Designing an antibody against a DUF5659 domain

A lysine on one of the target's strands offers a positive charge between hydrophobic neighbours, a valine and an isoleucine. The target is a DUF5659 domain-containing protein from Candidatus Woesebacteria, possibly just one domain of it, and the binder is an antibody Fv. All structures and effects on binding here are computed, not measured, and may be mistaken.

Target sequence: MEKQTELFKTSDIKSSAYLLTEGISIVKIIKSDPQKVHFCFPNTPEVKNLLQRYWTNRASANPRLLFDNFDYLKGLIHRDYEI

Starting antibody: VH: EVQLVQSGPELKKPGASVKVSCKASGYTFTLFVNNWVRQAPGQGLEWMGWISFLTRIPTYADDFKGRFVFSLDTSVSTAYLQISSLKAEDTAVYYCERDLTGSNWGQGTLVTVSS VL: DIQVTQSPSSLSASVGDRVTITCITSTDDDVILNWYQQKPGKVPKLLISGTSYLRPGVPSRFSGSGSGTDFTLTISSLQPEDVATYYCLQDDATYNTFGQGTKVEIK

Modelled complex:
């Protein structure tokens, strides 16, 4: 049976880039507004722990990967399908 | 402009299987999710679940766990809905919807299950 | 288990009337609620996303509002072309849930 893990959703690009850098995949993206995107990640103990480290300034990440993931996410938010 | 083009109507007998396809035509880039929505004749919209193009992991609404299978072919931007062991109550229009820049619905696929 | 209660199930109003349709969600945390219009024989069309964002090309007589668990679609002046069934949808990231629909007719 596939897992029925609830998702954690966030519009914060920087913490989302950090999760990507740590190997956590986006599961779903919700674009309810052209300028606002919710990124959805698994709401697992691993993700919760990573976010706790991020918000308490104890995260560590490869800087090139972090910037690449940040740019990737910014591209998703600003991309207009018609352009 | 993206259009979602679904496979044509199906007439099936109880116990058979059907596979509905949903292909994006037009501009090609990675799509994030494909939702499946059912509408039985004269009834409201019923969300069946979704599959992520990013992870390829499906999620099913409770009523659609079992005989309903979502899959993808990302190389051709196509999502599939397979229904096994068809029952008369599976008769409905099946829509795909992708959360592109607003809401993009396929034209619907009528599946009729009749003896 | 997400539940969405939409009311009324149907209504009949005159051209020019203000029409209000309500959805109540079973959760109140960062609710993403969308409104769809389905005209007879047509595919559903997204009118409003994220509670109040009016989609491009949708007439300005449509508006959405709400917070917490209570959400409203308003048609400020009903037109003949607005005859349709309207659905709300709660997007809870993991699961999506449609309301049962509201059939709008002209008297």
């Amino acid at each position: 049976m596939e897992k029925q893990t609830e998702l954690f959703k966030t519009s914060d690009i920087k913490s989302s880039a950090y999760l990507l850098t740590e190997g956590i995949s986006i599961v779903k993206i919700i674009k309810s507004d052209p300028q606002k995107v919710h990124f959805c990640f698994p709401n697992t103990p691993e993700v919760k722990n990573l976010l706790q480290r991020y918000w308490t300034n104890r995260a560590s990440a490869n800087p090139r990967l972090l910037f690449d993931n940040f740019d990737y996410l910014k591209g998703l938010i600003h991309r207009d399908y018609e352009i | 402009e993206v259009q979602l083009v679904q496979s044509g109507p199906e007439l099936k007998k109880p116990g058979a299987s059907v596979k509905v396809s949903c292909k994006a035509s037009g501009y090609t880039f990675t799509l994030f999710v494909n939702n499946w929505v059912r509408q039985a004749p004269g009834q409201g919209l019923e969300w069946m679940g979704w599959i992520s193009f990013l992870t390829r992991i499906p999620t099913y609404a409770d009523d659609f766990k079992g005989r309903f299978v979502f899959s993808l072919d990302t190389s051709v931007s196509t999502a599939y809905l397979q229904i096994s062991s068809l029952k008369a109550e599976d008769t409905a229009v099946y829509y795909c919807e992708r959360d592109l820049t607003g809401s993009n619905w396929g034209q619907g696929t009528l599946v009729t299950v009749s003896s | 288990d997400i539940q969405v209660t939409q009311s009324p199930s149907s209504l009949s109003a005159s051209v020019g009337d203000r029409v209000t349709i309500t959805c109540i969600t079973s959760t109140d945390d960062d609710v993403i609620l969308n409104w769809y219009q389905q005209k007879p024989g047509k595919v559903p069309k997204l009118l409003i996303s994220g509670t109040s964002y009016l989609r491009p090309g949708v007439p300005s007589r449509f508006s959405g509002s709400g917070s917490g668990t209570d959400f409203t679609l308003t048609i400020s002046s009903l037109q003949p072309e607005d005859v349709a069934t309207y659905y709300c949808l709660q997007d809870d990231a993991t699961y999506n849930t449609f309301g049962q629909g509201t059939k709008v007719e002209i008297k």

Numbering is sequential along each chain. That lysine, target Lys28, initially forms a salt bridge with light-chain Asp91 and lies against heavy-chain Val33 and Trp50. Each trial modifies the reference, the best design so far.

What happens with heavy-chain phenylalanine 32 to proline and light-chain tyrosine 95 to proline?

Result: a large predicted loss. Phe32 rests on target Ile29 and Leu76, and Tyr95 hydrogen-bonds to target Gln4, but the variant has no reliable placement. Proline restricts the backbone and may distort either loop.

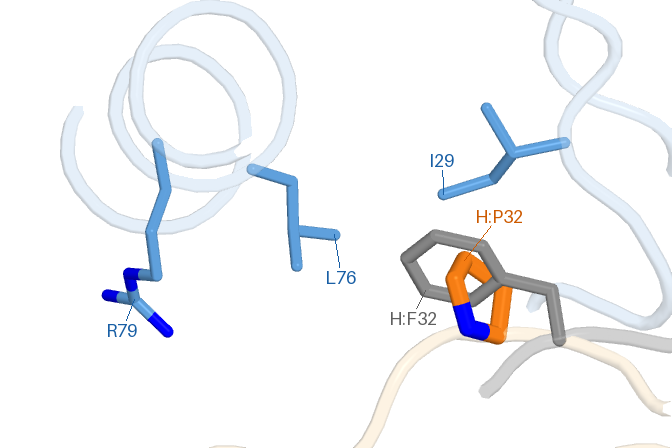
Heavy-chain phenylalanine 32 (old side chain, gray) to proline (new, orange), with target Ile29, Leu76 and Arg79 in blue. The close-ups each come from a single predicted structure, whose polar contacts are dashed; the text follows the consensus of the predictions, so the two can differ.

How does light-chain isoleucine 32 to histidine, in CDR-L1, fare?

Result: the modelled interface deteriorates. Isoleucine nestles against target Lys9, Ile30 and His38. Histidine still touches Ile30 and His38 and hydrogen-bonds to target Lys9 and Ser32, so the contacts leave the loss unexplained. Perhaps the ring is too bulky.

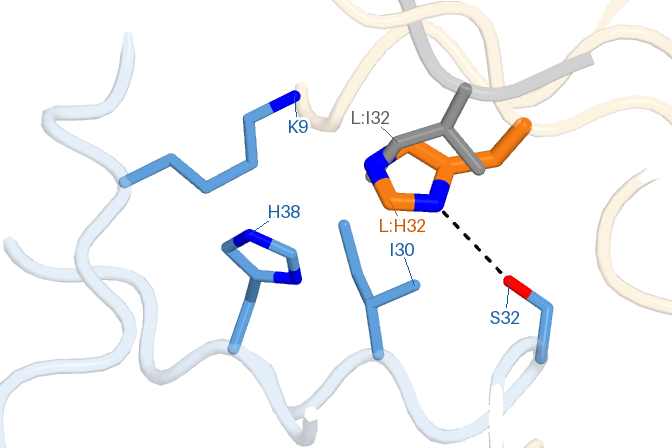
Light-chain isoleucine 32 to histidine, near target Lys9, Ile30, Ser32 and His38.

What about heavy-chain valine 33 to phenylalanine with light-chain threonine 94 to isoleucine?

Result: the pair is predicted to destabilize the complex severely. Val33 sits against target Lys28, while Thr94 touches target Glu6 and hydrogen-bonds to the Leu7 backbone. No dependable pose emerges. Crowding at Lys28 or loss of the threonine hydroxyl could be responsible.

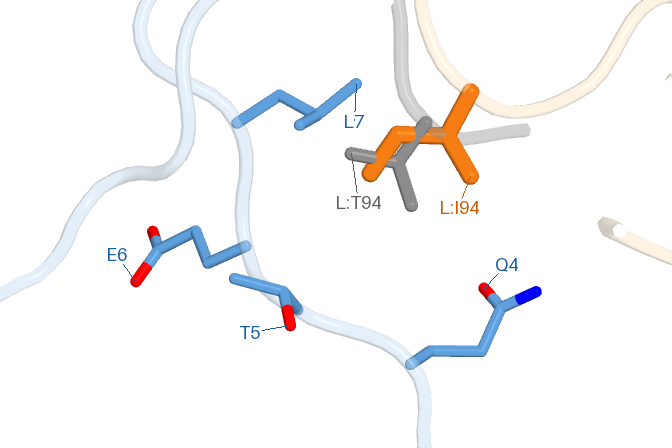
Light-chain threonine 94 to isoleucine, beside target Gln4 through Leu7.

What does light-chain aspartate 30 to valine do?

Result: a predicted loss. Aspartate lies against target Lys9, whereas valine finds no lasting contact. The antibody shifts, gaining heavy-chain contacts but losing light-chain packing on target His38 and Leu7. A negative charge near Lys9 probably helps position it.

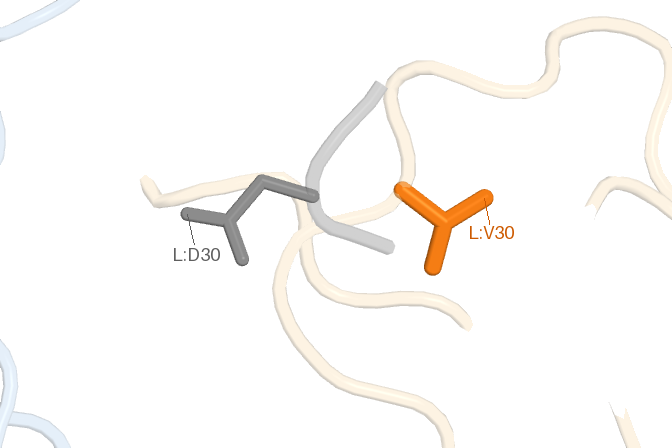
Light-chain aspartate 30 to valine, with the old binder laid onto the new pose and no target residue close enough to draw.

And heavy-chain aspartate 99 to valine with light-chain alanine 93 to glutamine?

Result: the modelled interface deteriorates sharply. Asp99 only grazes target Ile29, but Ala93 fits against target Leu7 and Lys9, its backbone hydrogen-bonding to Lys28. The variant cannot be placed with confidence. Glutamine may overfill the space, though either swap could be at fault.

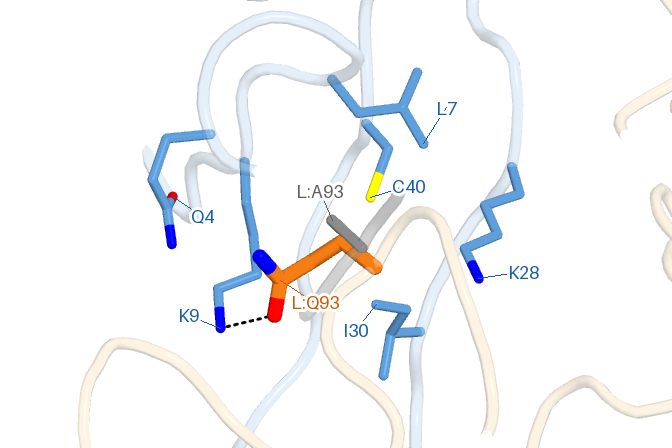
Light-chain alanine 93 to glutamine, among target Leu7, Lys9, Lys28 and Ile30.

What follows from heavy-chain valine 33 to proline and light-chain aspartate 91 to serine?

Result: these swaps are predicted to destabilize the complex. Proline keeps valine's contact with target Lys28, but uncharged serine loses the salt bridge to it and the packing on target Ile30. The pose moves. The missing charge is a plausible cause, though not isolated.

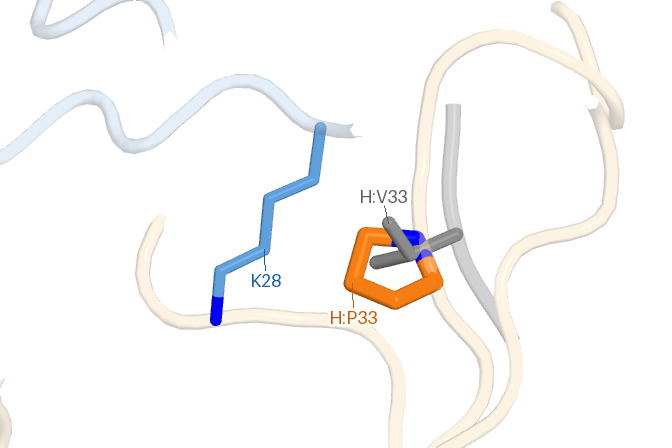
Heavy-chain valine 33 to proline, against target Lys28.

How does light-chain tyrosine 95 to glutamine, in CDR-L3, turn out?

Result: essentially no predicted change. The hydrogen bond to target Gln4 disappears and nothing steady replaces it, which suggests that it contributes little. The reference keeps tyrosine.

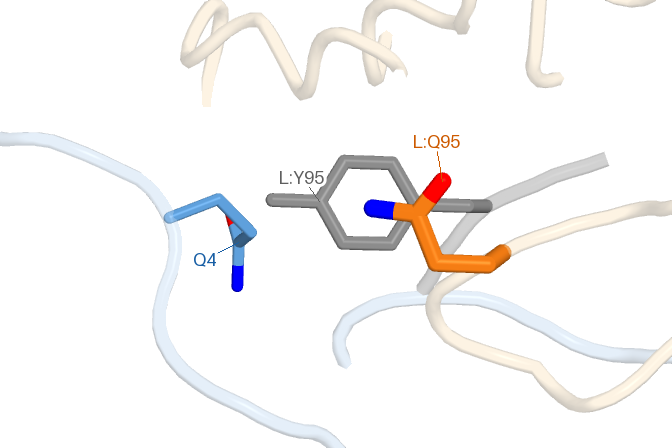
Light-chain tyrosine 95 to glutamine, near target Gln4.

What about light-chain serine 49 to threonine with light-chain tyrosine 95 to asparagine?

Result: a predicted loss. At framework position 49, threonine preserves both the packing on target Ser32 and the hydrogen bond to its backbone. Asparagine drops the bond to target Gln4, but so does glutamine without penalty. The contacts offer no clear explanation.

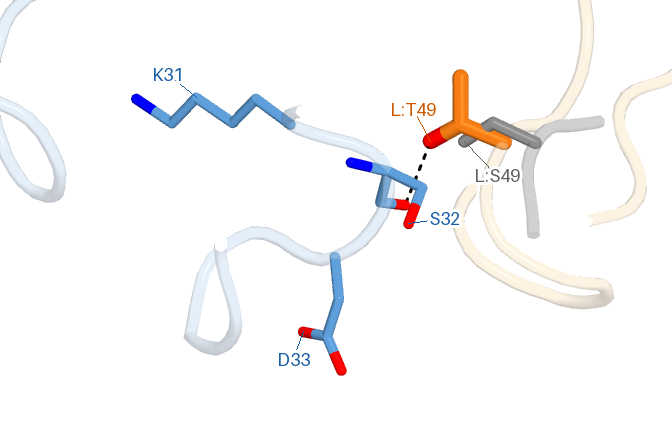
Light-chain serine 49 to threonine, beside target Lys31, Ser32 and Asp33.

What comes of light-chain isoleucine 32 to proline and light-chain tyrosine 53 to glutamate?

Result: the predicted loss is large. Ile32 packs against the target strands and Tyr53 against target Pro34, but the variant has no trustworthy pose. Proline might bend CDR-L1, or glutamate might repel target Asp33.

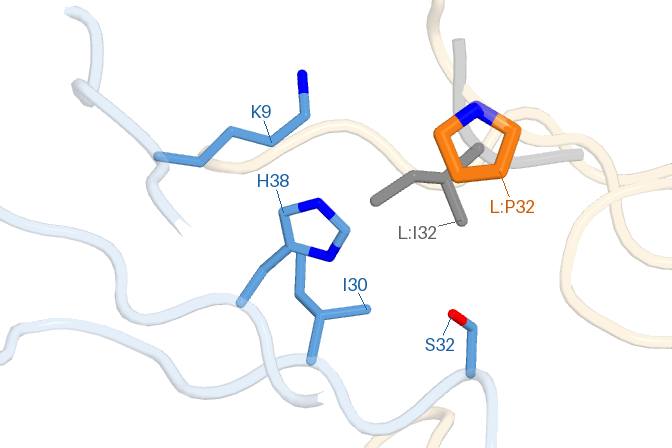
Light-chain isoleucine 32 to proline, laid onto the earlier pose, with target Lys9, Ile30, Ser32 and His38.

How do heavy-chain leucine 54 to asparagine and light-chain tyrosine 53 to histidine fare?

Result: the modelled interface improves, and both swaps enter the reference. Where leucine leans on target Ile26, asparagine hydrogen-bonds to its backbone. Histidine keeps the contact with target Pro34 and adds packing and a hydrogen bond with Asp33. Heavy-chain Leu31 also reaches target Leu76. Both loop sites seem to suit polar partners, though the swaps' shares cannot be separated.

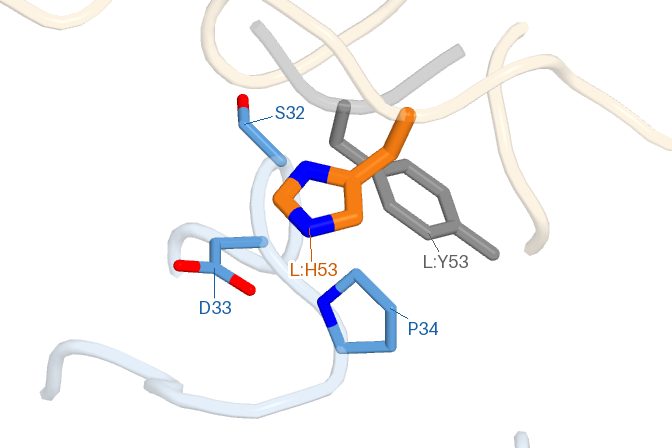
Light-chain tyrosine 53 to histidine, beside target Ser32, Asp33 and Pro34.

What happens with heavy-chain phenylalanine 32 to valine and heavy-chain threonine 101 to serine?

Result: a predicted gain, and both are carried forward. Phe32 by now touches target Lys31, a contact valine gives up. Threonine only brushes target Asp80, while serine hydrogen-bonds to it. Heavy-chain Phe29 gains target Ile29 and Tyr81, although the Lys28 salt bridge lapses. Smaller side chains may let the heavy chain settle better.

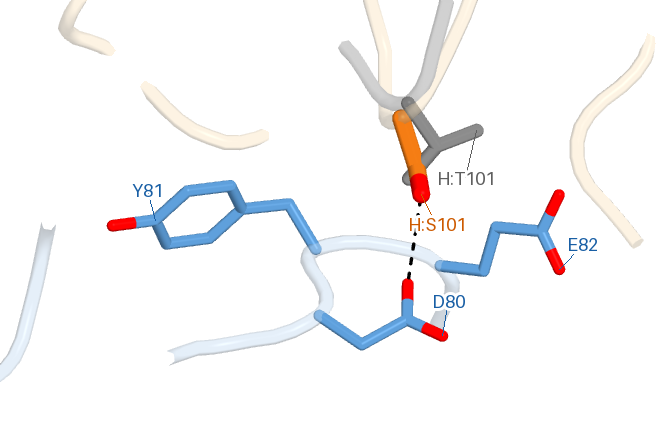
Heavy-chain threonine 101 to serine, near target Asp80, Tyr81 and Glu82.

And light-chain glycine 50 to asparagine with light-chain alanine 93 to methionine?

Result: the pair is predicted to destabilize the complex greatly. Asparagine presses on target Ser32, which glycine scarcely reaches. Methionine keeps the backbone bond to target Lys28 but trades Leu7 for Ile30, and heavy-chain contacts with target Ile29 and Gln4 vanish. Added bulk at either position may push the partners out of register.

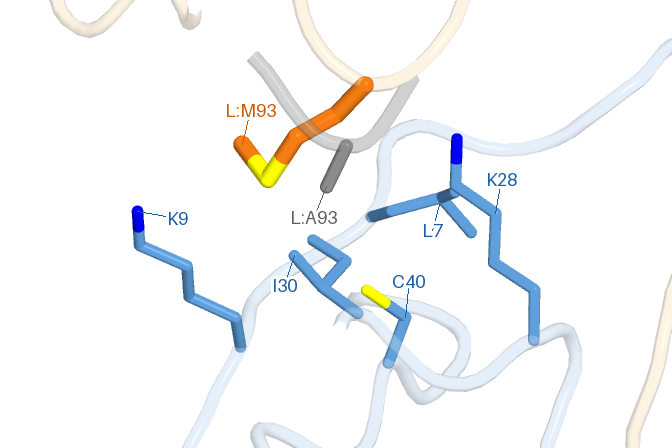
Light-chain alanine 93 to methionine, among target Leu7, Lys9, Lys28 and Ile30.

What do heavy-chain asparagine 54 to glutamine and heavy-chain threonine 59 to serine do in CDR-H2?

Result: the modelled interface deteriorates. Glutamine loses the hydrogen bond to the target Ile26 backbone, perhaps because it is too long. Serine meets target Gln4 more closely than threonine, and light-chain Asp92 gains a salt bridge to target Lys9, but packing on target Val27 and Glu6 is lost elsewhere.

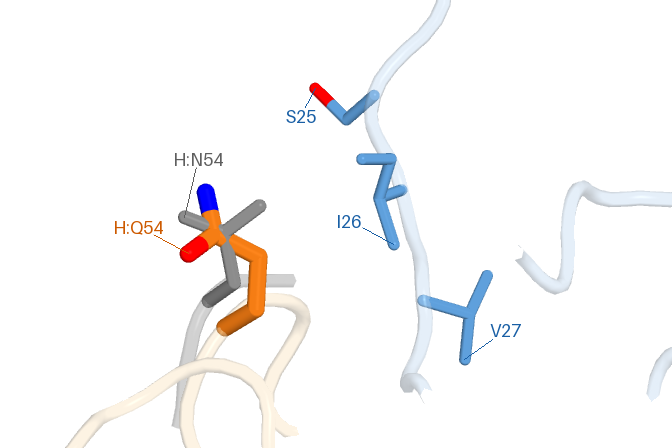
Heavy-chain asparagine 54 to glutamine, beside target Ser25, Ile26 and Val27.

How does light-chain isoleucine 32 to aspartate turn out?

Result: predicted binding stays about level, and the reference keeps isoleucine. Aspartate exchanges the packing on target Lys9, Ile30 and His38 for a hydrogen bond to target Ser32, while bonds to target Asp80 and Lys9 lapse elsewhere. Given the histidine result, size may matter more here than hydrophobicity.

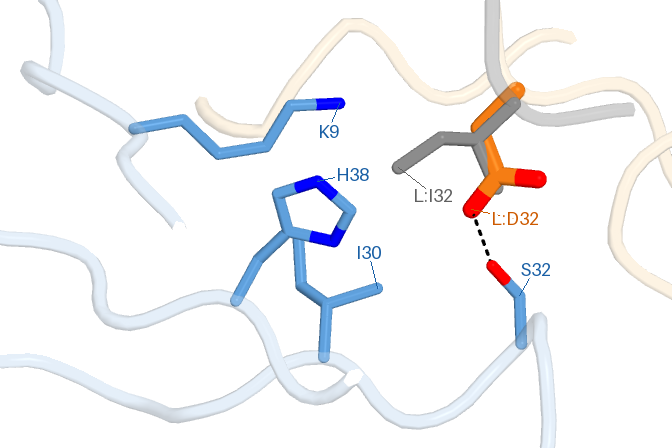
Light-chain isoleucine 32 to aspartate, near target Lys9, Ile30, Ser32 and His38.

What about heavy-chain proline 58 to threonine?

Result: the swap is predicted to stabilize the complex and joins the reference. Both residues hardly touch target Gln4, but the salt bridge from light-chain Asp91 to target Lys28 returns. The effect is presumably indirect, perhaps through a less constrained CDR-H2 backbone.

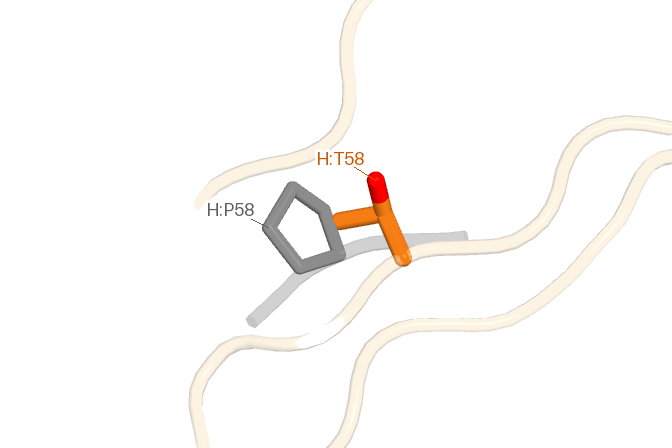
Heavy-chain proline 58 to threonine, with no target residue close enough to draw.

What follows from light-chain histidine 53 to threonine and light-chain threonine 94 to tyrosine?

Result: a large predicted loss. The new threonine keeps target Pro34 but lets go of Asp33. Tyrosine spreads over target Gln4 through Leu7, replacing the bond to the Leu7 backbone with bonds to Gln4 and the Thr5 backbone. Heavy-chain Leu31 loses target Leu76. Broader contact apparently does not ensure a better fit, though neither swap is isolated.

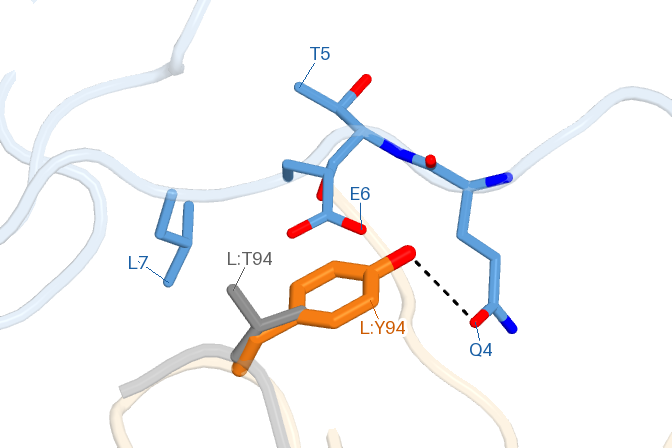
Light-chain threonine 94 to tyrosine, along target Gln4 through Leu7.

The best design carries heavy-chain Val32, Asn54, Thr58 and Ser101 with light-chain His53. It is a large predicted gain over the start, with a confidently modelled interface.

Final antibody: VH: EVQLVQSGPELKKPGASVKVSCKASGYTFTLVVNNWVRQAPGQGLEWMGWISFNTRITTYADDFKGRFVFSLDTSVSTAYLQISSLKAEDTAVYYCERDLSGSNWGQGTLVTVSS VL: DIQVTQSPSSLSASVGDRVTITCITSTDDDVILNWYQQKPGKVPKLLISGTSHLRPGVPSRFSGSGSGTDFTLTISSLQPEDVATYYCLQDDATYNTFGQGTKVEIK

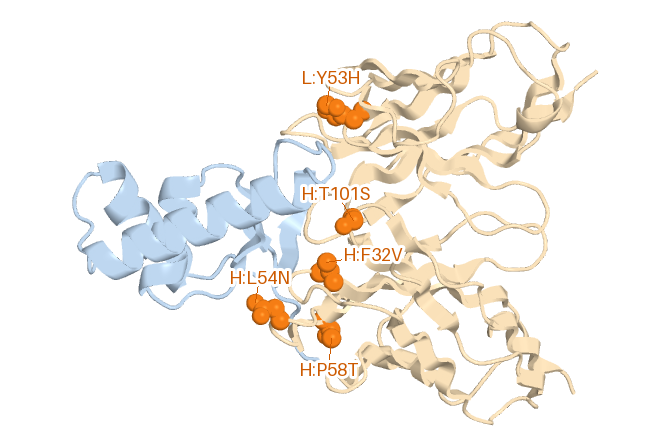
The final complex, with the target pale blue, the binder pale orange and side chains that differ from the start as orange spheres.

For this target, the predictions favor light-chain aspartates at 30 and 91, facing target Lys9 and Lys28, and compact light-chain residues along the strands: Ile32 (aspartate is tolerated), Ala93 and Thr94. Heavy-chain Phe29, Leu31, Val33 and Trp50 supply hydrophobic cover for target Leu76, Ile29, Lys28, Val27 and Leu7. At the loops, the favored partners are a short hydrogen-bonding side chain at heavy-chain 54 for the target Ile26 backbone and histidine at light-chain 53 for target Asp33 and Pro34. Heavy-chain 58 does better as threonine than as proline.

The predictions argue against removing either lysine's acidic partner, enlarging light-chain 32, 93 or 94, or adding prolines to the contact loops, although much of this evidence comes from paired swaps.